Interviewer: The target is an MH1 domain-containing protein from Reduviidae, possibly just one domain of it.

Target sequence: MLMFRSRRNTLVKRLWKARLGGSDEEGREVRKWLLRRLAEDQLDILVTAIESRGGGSADCLLIEPVEECTSPELLCCQIWRWPDLESIKQLKKLPMCKSGVGSTCCNPYHWSRLCLPGMYTLNRLFYLLIF

Starting binder: SLREALREELREARREAEEAEDARSLIRAKHRVEQAIVAVLTAATGEPPPAENLQFDYSLPLRVQFYEHIVNAEDVLEEYFGE

This is the structural model for those sequences.
């Protein structure tokens, strides 16, 4: 008599239910691929962050870029916070993030979306108006 | 200078948020940061930014909201004043 419930599978199911966007087949496959890469402790960090909406965990989630996904931090932010996010340039790392330069923290609550599209344009206009 | 005045506002807002023991103090600190963002953008363009350009998520825990306001304010200062 054998009955097991994988804790990993439970965490994956919770993350799948919390996902945003990705209704097309390619988007669904990319999201499934990401969840299959994560170890159980990484899934724990992600579930805690998402379900508390950033209130519960300050742990970094480090996922190495690979050829199939060169910006996993962008992907995680798209999946669980901003499905319409287009570029890492729209993100700024939050102070609670302990990851260093060159590391890819994939905790979506360690990033803020920049709310001011065209910031480079504003900087240029100010420069021209002053000088 | 406007840059120095805004940096001081952000430092004071951080201190207020760090010392906050209730939601009211956090909301006040967050509002100060939001007003600083509006002030920089108004100075840059001559008019207040449209509300849709300030896409903050107000459903988040207050302390998370505060940190998101802070990094956006710092980004605006860096972009507007060139570092």
């Amino acid at each position: 008599m054998l009955m097991f419930r994988s804790r990993r599978n439970t965490l994956v199911k919770r993350l799948w239910k919390a996902r945003l966007g990705g209704s097309d087949e390619e988007g669904r496959e990319v999201r499934k691929w990401l969840l299959r890469r994560l170890a159980e402790d990484q899934l724990d960090i992600l579930v805690t962050a998402i379900e508390s909406r950033g209130g519960g965990s300050a742990d970094c989630l480090l996922i190495e870029p690979v050829e199939e996904c060169t910006s996993p931090e962008l992907l995680c932010c798209q999946i669980w916070r901003w499905p319409d996010l287009e570029s890492i340039k729209q993100l700024k790392k939050l102070p609670m993030c302990k990851s260093g330069v060159g590391s890819t923290c994939c905790n979506p609550y360690h990033w803020s979306r920049l709310c001011l599209p065209g910031m480079y344009t504003l900087n240029r206009l100010f420069y021209l108006l002053i000088f | 200078s406007l840059r120095e005045a805004l940096r001081e506002e952000l430092r004071e807002a951080r201190r207020e948020a760090e010392e906050a023991e209730d939601a009211r103090s956090l909301i006040r600190a967050k509002h100060r940061v939001e007003q600083a963002i509006v002030a920089v953008l108004t100075a840059a363009t001559g008019e207040p930014p449209p509300a849709e350009n300030l896409q903050f998520d107000y459903s988040l825990p207050l302390r998370v909201q505060f940190y998101e306001h802070i990094v956006n304010a710092e980004d605006v200062l860096e972009e507007y004043f060139g570092e």

Designer: All structures and binding effects here are computed predictions, not experimental measurements.

Interviewer: The binder's Leu54, in a loop, grazes the target's Cys115 and Leu116. Is binding lost with p.Leu54Tyr?

Designer: Yes, predicted binding declines sharply, and the mutant has no reliable placement on the target. Tyrosine may be too bulky here, though that is hard to judge without a pose.

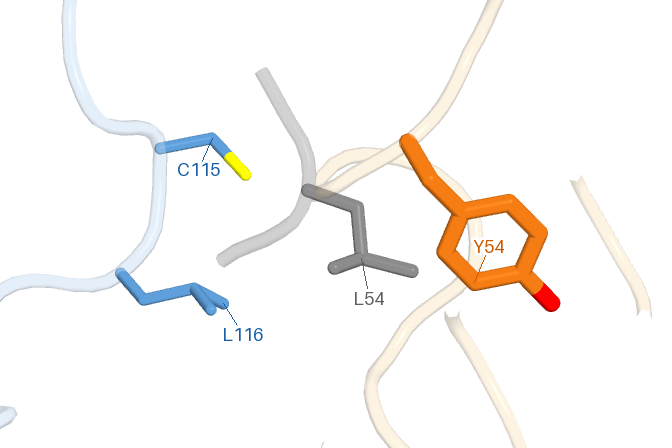
p.Leu54Tyr overlaid on the earlier pose near target Cys115 and Leu116, with the old side chain gray, the new one orange and target residues blue. Here and below, any dashes link polar atoms that lie close in one sampled model; only those that persist from model to model count as bonds in the text.

Interviewer: Val64, in the binder's third helix, rests against target Gly54. Is p.Val64Leu expected to increase affinity?

Designer: Yes, an increase is expected, and this becomes the baseline. Leucine adds a contact with target Met96, probably through its longer hydrophobic reach. The preceding binder loop gives up several contacts with target Arg53, while its Asp57 pairs with target Arg81 and its Leu60 meets target Tyr109.

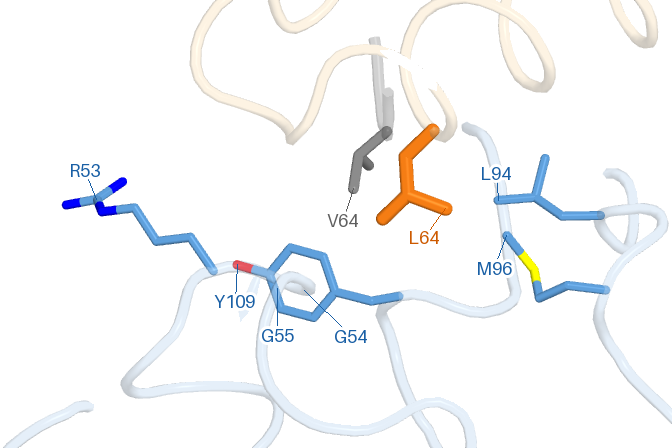
p.Val64Leu with target Gly54, Met96 and Tyr109.

Interviewer: In the same helix, Tyr67 lies against target Pro95 and Met96. Is complex formation favoured or disfavoured by p.Tyr67Glu?

Designer: Strongly disfavoured in the model. Glutamate touches only Pro95, the binder shifts, and the new Arg81 and Tyr109 contacts disappear. A charged group is probably a poor substitute for a ring covering nonpolar surface.

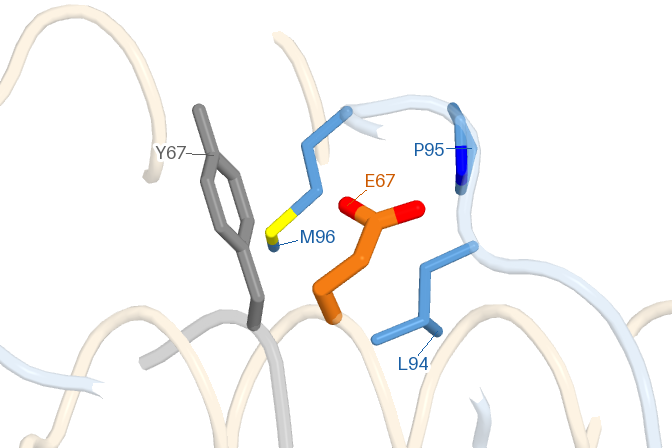
p.Tyr67Glu with target Leu94, Pro95 and Met96.

Interviewer: Further along that helix, Glu79 has no lasting target contact. Does binding suffer with p.Glu79Arg?

Designer: No, a gain is predicted, and the baseline takes this replacement too. Arginine only brushes target Cys115 and Pro117, but binder Asn53 gains a backbone-to-backbone hydrogen bond with target Leu116. The benefit may be indirect.

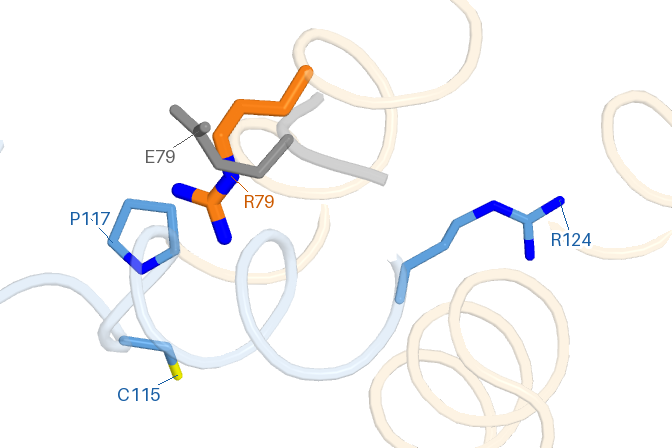
p.Glu79Arg with target Cys115, Pro117 and Arg124.

Interviewer: The binder's loop residue Gln55 hydrogen-bonds to target Arg113 and leans on it and Leu114. Should p.Gln55Glu raise affinity?

Designer: No, a decrease is expected. Glutamate might seem a natural partner for arginine, yet it holds no stable contact. The binder moves and its Asn53 loses the backbone bond. A neutral hydrogen-bonding group appears to fit better.

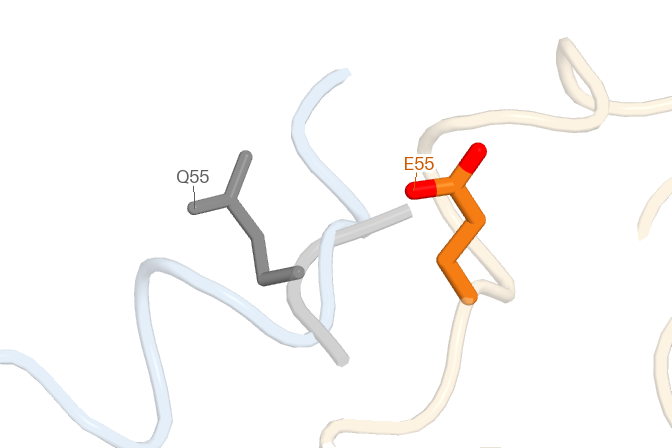
p.Gln55Glu with the old binder overlaid on the new pose and no target residue near enough to draw.

Interviewer: Binder Asn53, in that loop, sits against target Leu116 as well as bonding to its backbone. Is the complex favoured or disfavoured by p.Asn53Phe?

Designer: Disfavoured, by prediction. The ring contacts target Leu116 and Pro117, but the pose changes, the backbone bond goes, and binder Gln55 leaves target Arg113. Hydrophobic contact apparently cannot repay those hydrogen bonds.

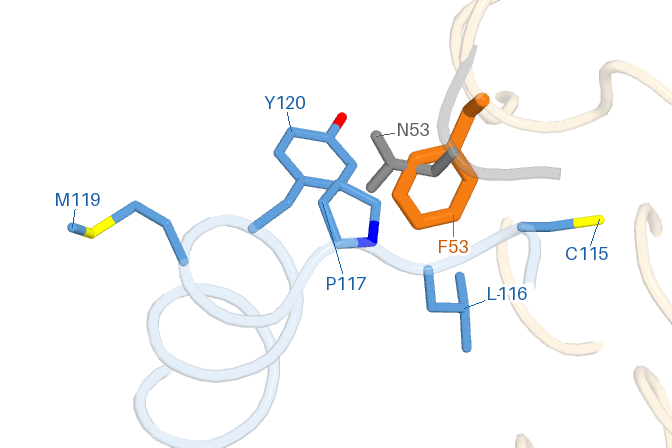
p.Asn53Phe with target Leu116, Pro117 and Tyr120.

Interviewer: Binder Glu47 is a loop residue without a persistent target contact. Is binding lost with p.Glu47Pro?

Designer: Yes, predicted binding declines. Proline makes no stable contact either, but the binder shifts and its Asn53 loses the backbone bond. Proline's restricted backbone may reshape the loop.

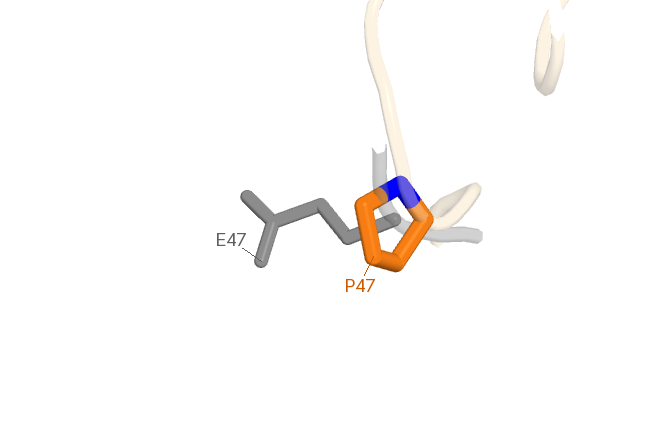
p.Glu47Pro with the old binder overlaid on the new pose and no target residue within drawing range.

Interviewer: The binder's loop residue Leu60 rests on target Tyr109. Is p.Leu60Ile expected to increase affinity?

Designer: No, it is expected to fall. Isoleucine meets target Arg53 and Arg124 instead. The repositioned binder picks up target Tyr120 but loses its hydrogen bonds to target Leu116 and Arg113. Both side chains are hydrophobic, so shape is the likely difference.

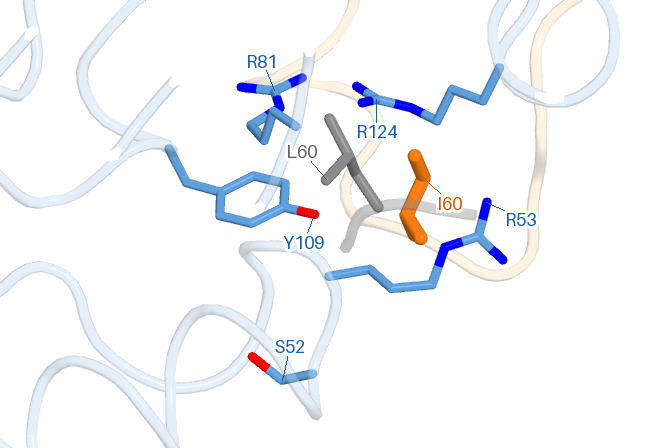
p.Leu60Ile with target Arg53, Tyr109 and Arg124.

Interviewer: In the third helix, binder Glu68 contacts target Ser112, and Arg79 skims target Cys115 and Pro117. Is complex formation favoured or disfavoured by p.Glu68Val/p.Arg79Lys?

Designer: Heavily disfavoured in the prediction. Valine still touches Ser112 and lysine has no steady partner. The pose moves, breaking the bonds to target Leu116 and Arg113. Losing an acid near target Arg81 could matter, but the two replacements cannot be separated.

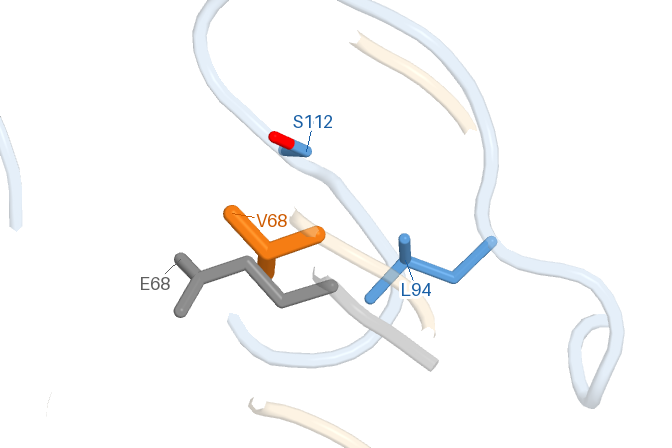
p.Glu68Val with target Leu94 and Ser112.

Interviewer: Binder Asn53 and Gln55 hydrogen-bond to target Leu116 and Arg113, respectively. Does binding weaken with p.Asn53Val/p.Gln55Leu?

Designer: Yes, in the model it does. Valine only grazes target Cys115 and Leu116, and leucine only Cys115. Both hydrogen bonds vanish, suggesting that this loop prefers polar residues, though each replacement's share is unknown.

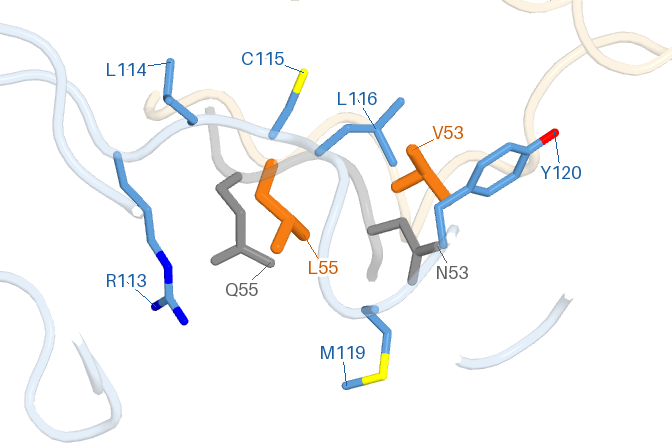
p.Asn53Val/p.Gln55Leu with target Arg113, Cys115 and Leu116.

Interviewer: Should p.Asn53Glu, at the binder position bonded to target Leu116, increase affinity?

Designer: No, a decrease is expected. The pose changes, and glutamate lies against target Tyr120 without the Leu116 bond. Aromatic, branched and acidic substitutes all lose that bond, so asparagine may help set the local backbone shape.

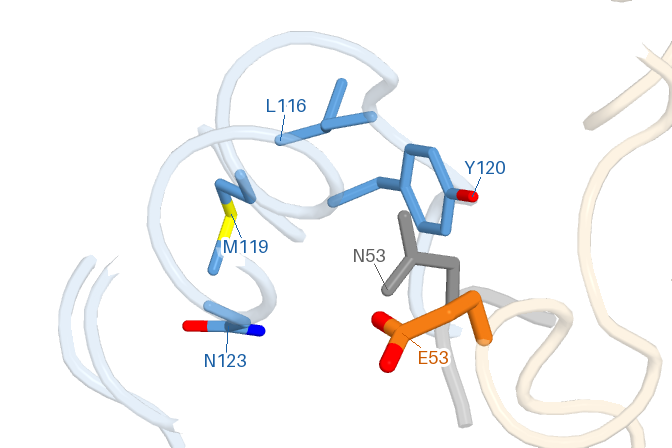
p.Asn53Glu with target Leu116, Met119 and Tyr120.

Interviewer: Binder Glu68 touches target Ser112. Is the complex favoured or disfavoured by p.Glu68Arg?

Designer: Strongly disfavoured by prediction, with no dependable pose. Glu68 forms a salt bridge with target Arg81 in the starting model, so arginine could bring repulsion as well as bulk. The valine mutant also lacks this acid.

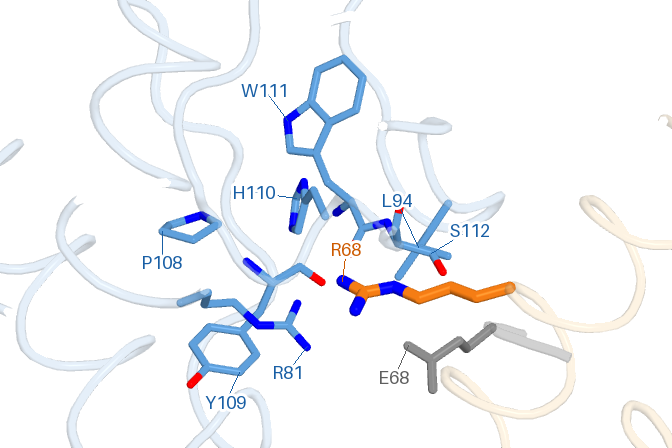
p.Glu68Arg overlaid on the earlier pose, with target Arg81, Leu94 and Ser112.

Interviewer: In this baseline, binder Leu54 contacts target Cys115, and binder Leu64 contacts target Gly54. Is binding lost with p.Leu54Phe/p.Leu64Tyr?

Designer: Yes, the computed decline is large. Phenylalanine moves to target Leu116. Tyrosine hydrogen-bonds to the target's Gly54 backbone and reaches its Met96 and Tyr109, but the displaced binder loses its bonds to target Leu116 and Arg113. Either ring could be responsible, though the earlier tyrosine result makes binder position 54 a suspect.

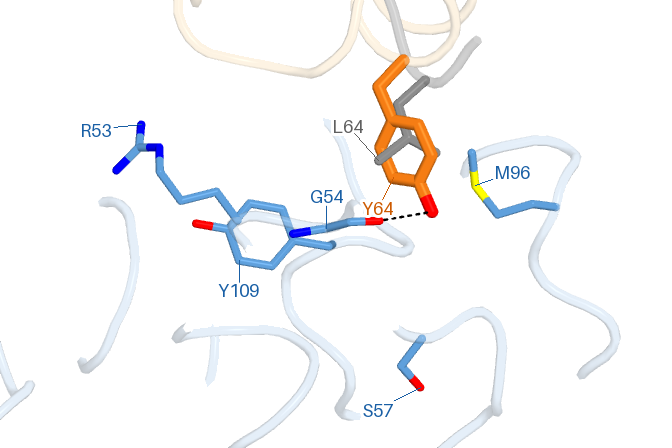
p.Leu64Tyr with target Gly54, Met96 and Tyr109.

Interviewer: Asp75, in the binder's third helix, lies against target Leu114. Is p.Asp75Asn expected to raise affinity?

Designer: No, a drop is expected. Asparagine keeps that contact, but the binder shifts and its Gln55 releases target Arg113. The local contacts don't explain why.

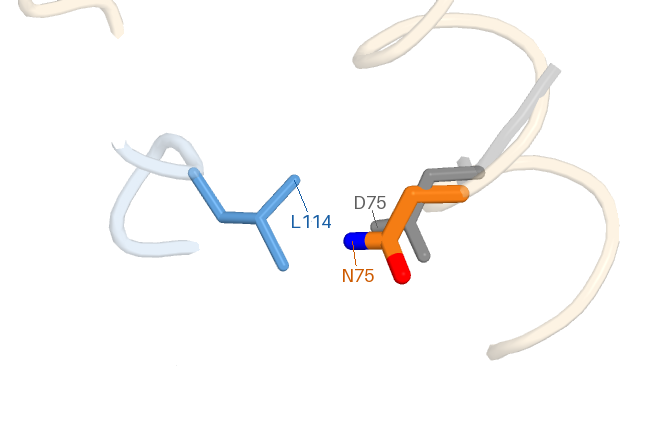
p.Asp75Asn with target Leu114.

Interviewer: The binder's loop residue Asp57 forms a salt bridge with target Arg81. Is complex formation favoured or disfavoured by p.Asp57Gly?

Designer: Greatly disfavoured in the model. Glycine holds no contact, the pose moves, and the bonds to target Leu116 and Arg113 go too. Removing the charge pair while making the loop more flexible probably costs an anchor.

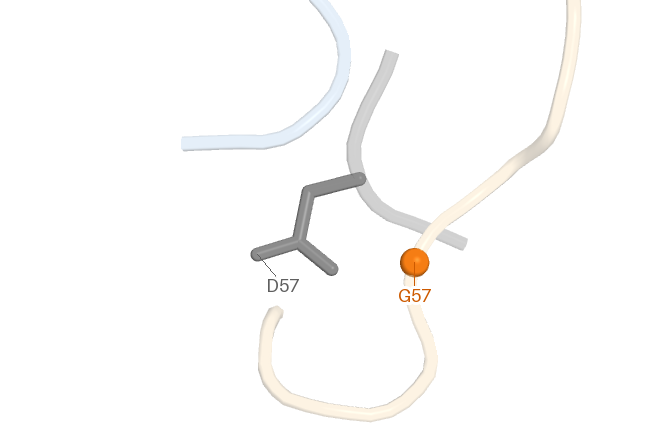
p.Asp57Gly with the old binder overlaid on the new pose and no target residue close enough to show.

Interviewer: In that loop, binder Gln55 engages target Arg113 and Leu114, while Ser59 brushes target Arg53. Does binding suffer with p.Gln55His/p.Ser59Asn?

Designer: No, a gain is predicted, and this becomes the baseline. Histidine keeps the hydrogen bond and packing with Arg113, and asparagine still only brushes Arg53. Binder Leu41 gains target Cys115 and binder Glu68 gains target Leu94, while binder Asn72 loses its packing against Cys115. Histidine fits the apparent preference for a neutral polar group, but neither replacement can be credited alone.

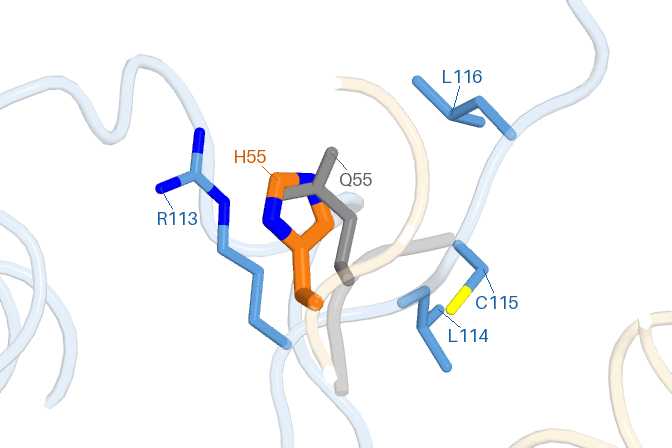
p.Gln55His with target Arg113, Leu114 and Cys115.

Interviewer: Binder Leu60 rests on target Tyr109, and binder Asp75 on target Leu114. Should p.Leu60Pro/p.Asp75Ser increase affinity?

Designer: No, essentially no change is expected, so the baseline stays. Both new residues keep those partners. Added contacts with target Arg53, Gly55 and Cys115 may offset lost hydrogen bonds to target Arg113 and Ser112.

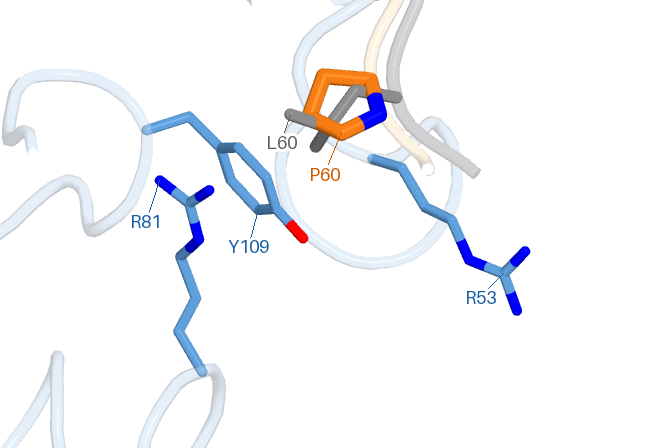
p.Leu60Pro with target Arg53, Arg81 and Tyr109.

Interviewer: Leu41, in the binder's second helix, covers target Cys115, Leu116 and Pro117. Is the complex favoured or disfavoured by p.Leu41His?

Designer: Disfavoured, by prediction. Histidine has no lasting contact, and binder Asn53 loses hydrogen bonds to the backbone of target Leu116 and Pro117. A polar ring probably suits this nonpolar stretch less than leucine does.

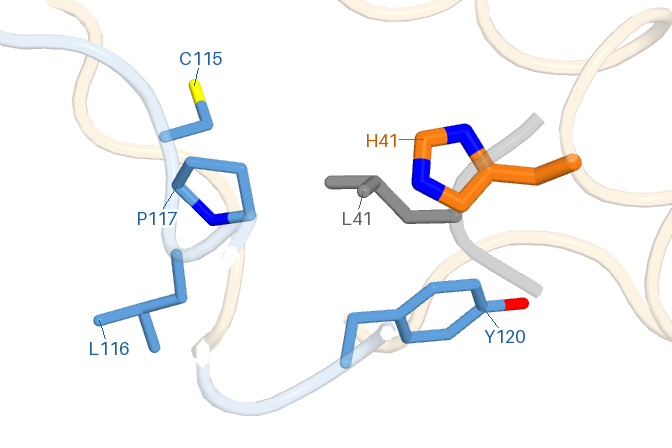
p.Leu41His with target Cys115, Leu116 and Pro117.

Interviewer: Which design is best overall?

Designer: The one carrying p.Gln55His/p.Ser59Asn/p.Val64Leu/p.Glu79Arg. Its modelled interface is confident, and it is predicted to bind far better than the start.

Final binder: SLREALREELREARREAEEAEDARSLIRAKHRVEQAIVAVLTAATGEPPPAENLHFDYNLPLRLQFYEHIVNAEDVLERYFGE

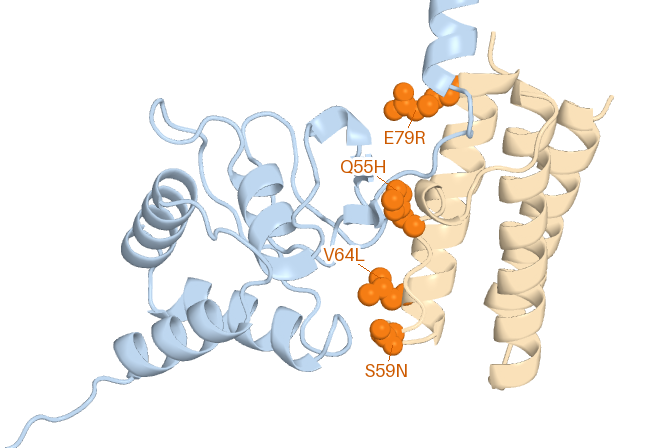
The final complex, with the target pale blue, the binder pale orange and side chains that differ from the start as orange spheres.

Interviewer: What does this target want from a binder?

Designer: The predictions favour close engagement of the target's stretch from Ser112 to Pro117. On the binder, that means leucines at 41 and 54, Asn53 bonding to the target backbone, an uncharged hydrogen-bonding residue at 55 facing target Arg113, and Asn72 bonding to target Ser112 and Cys115.

They also favour acids at binder positions 57 and 68 for target Arg81, and nonpolar cover from binder Leu60, Leu64 and Tyr67 over target Tyr109, Gly54, Pro95 and Met96. Arginine is preferred to glutamate at binder position 79, despite little direct contact.

On the binder, they argue against aromatic rings at 53 or 54, glutamate at 53, 55 or 67, arginine at 68, glycine at 57, histidine at 41 and proline at 47. Even the mild changes to isoleucine at 60 and asparagine at 75 fare worse. New contacts seldom compensate in these models when the binder shifts and loses its hydrogen bonds to target Arg113 and Leu116.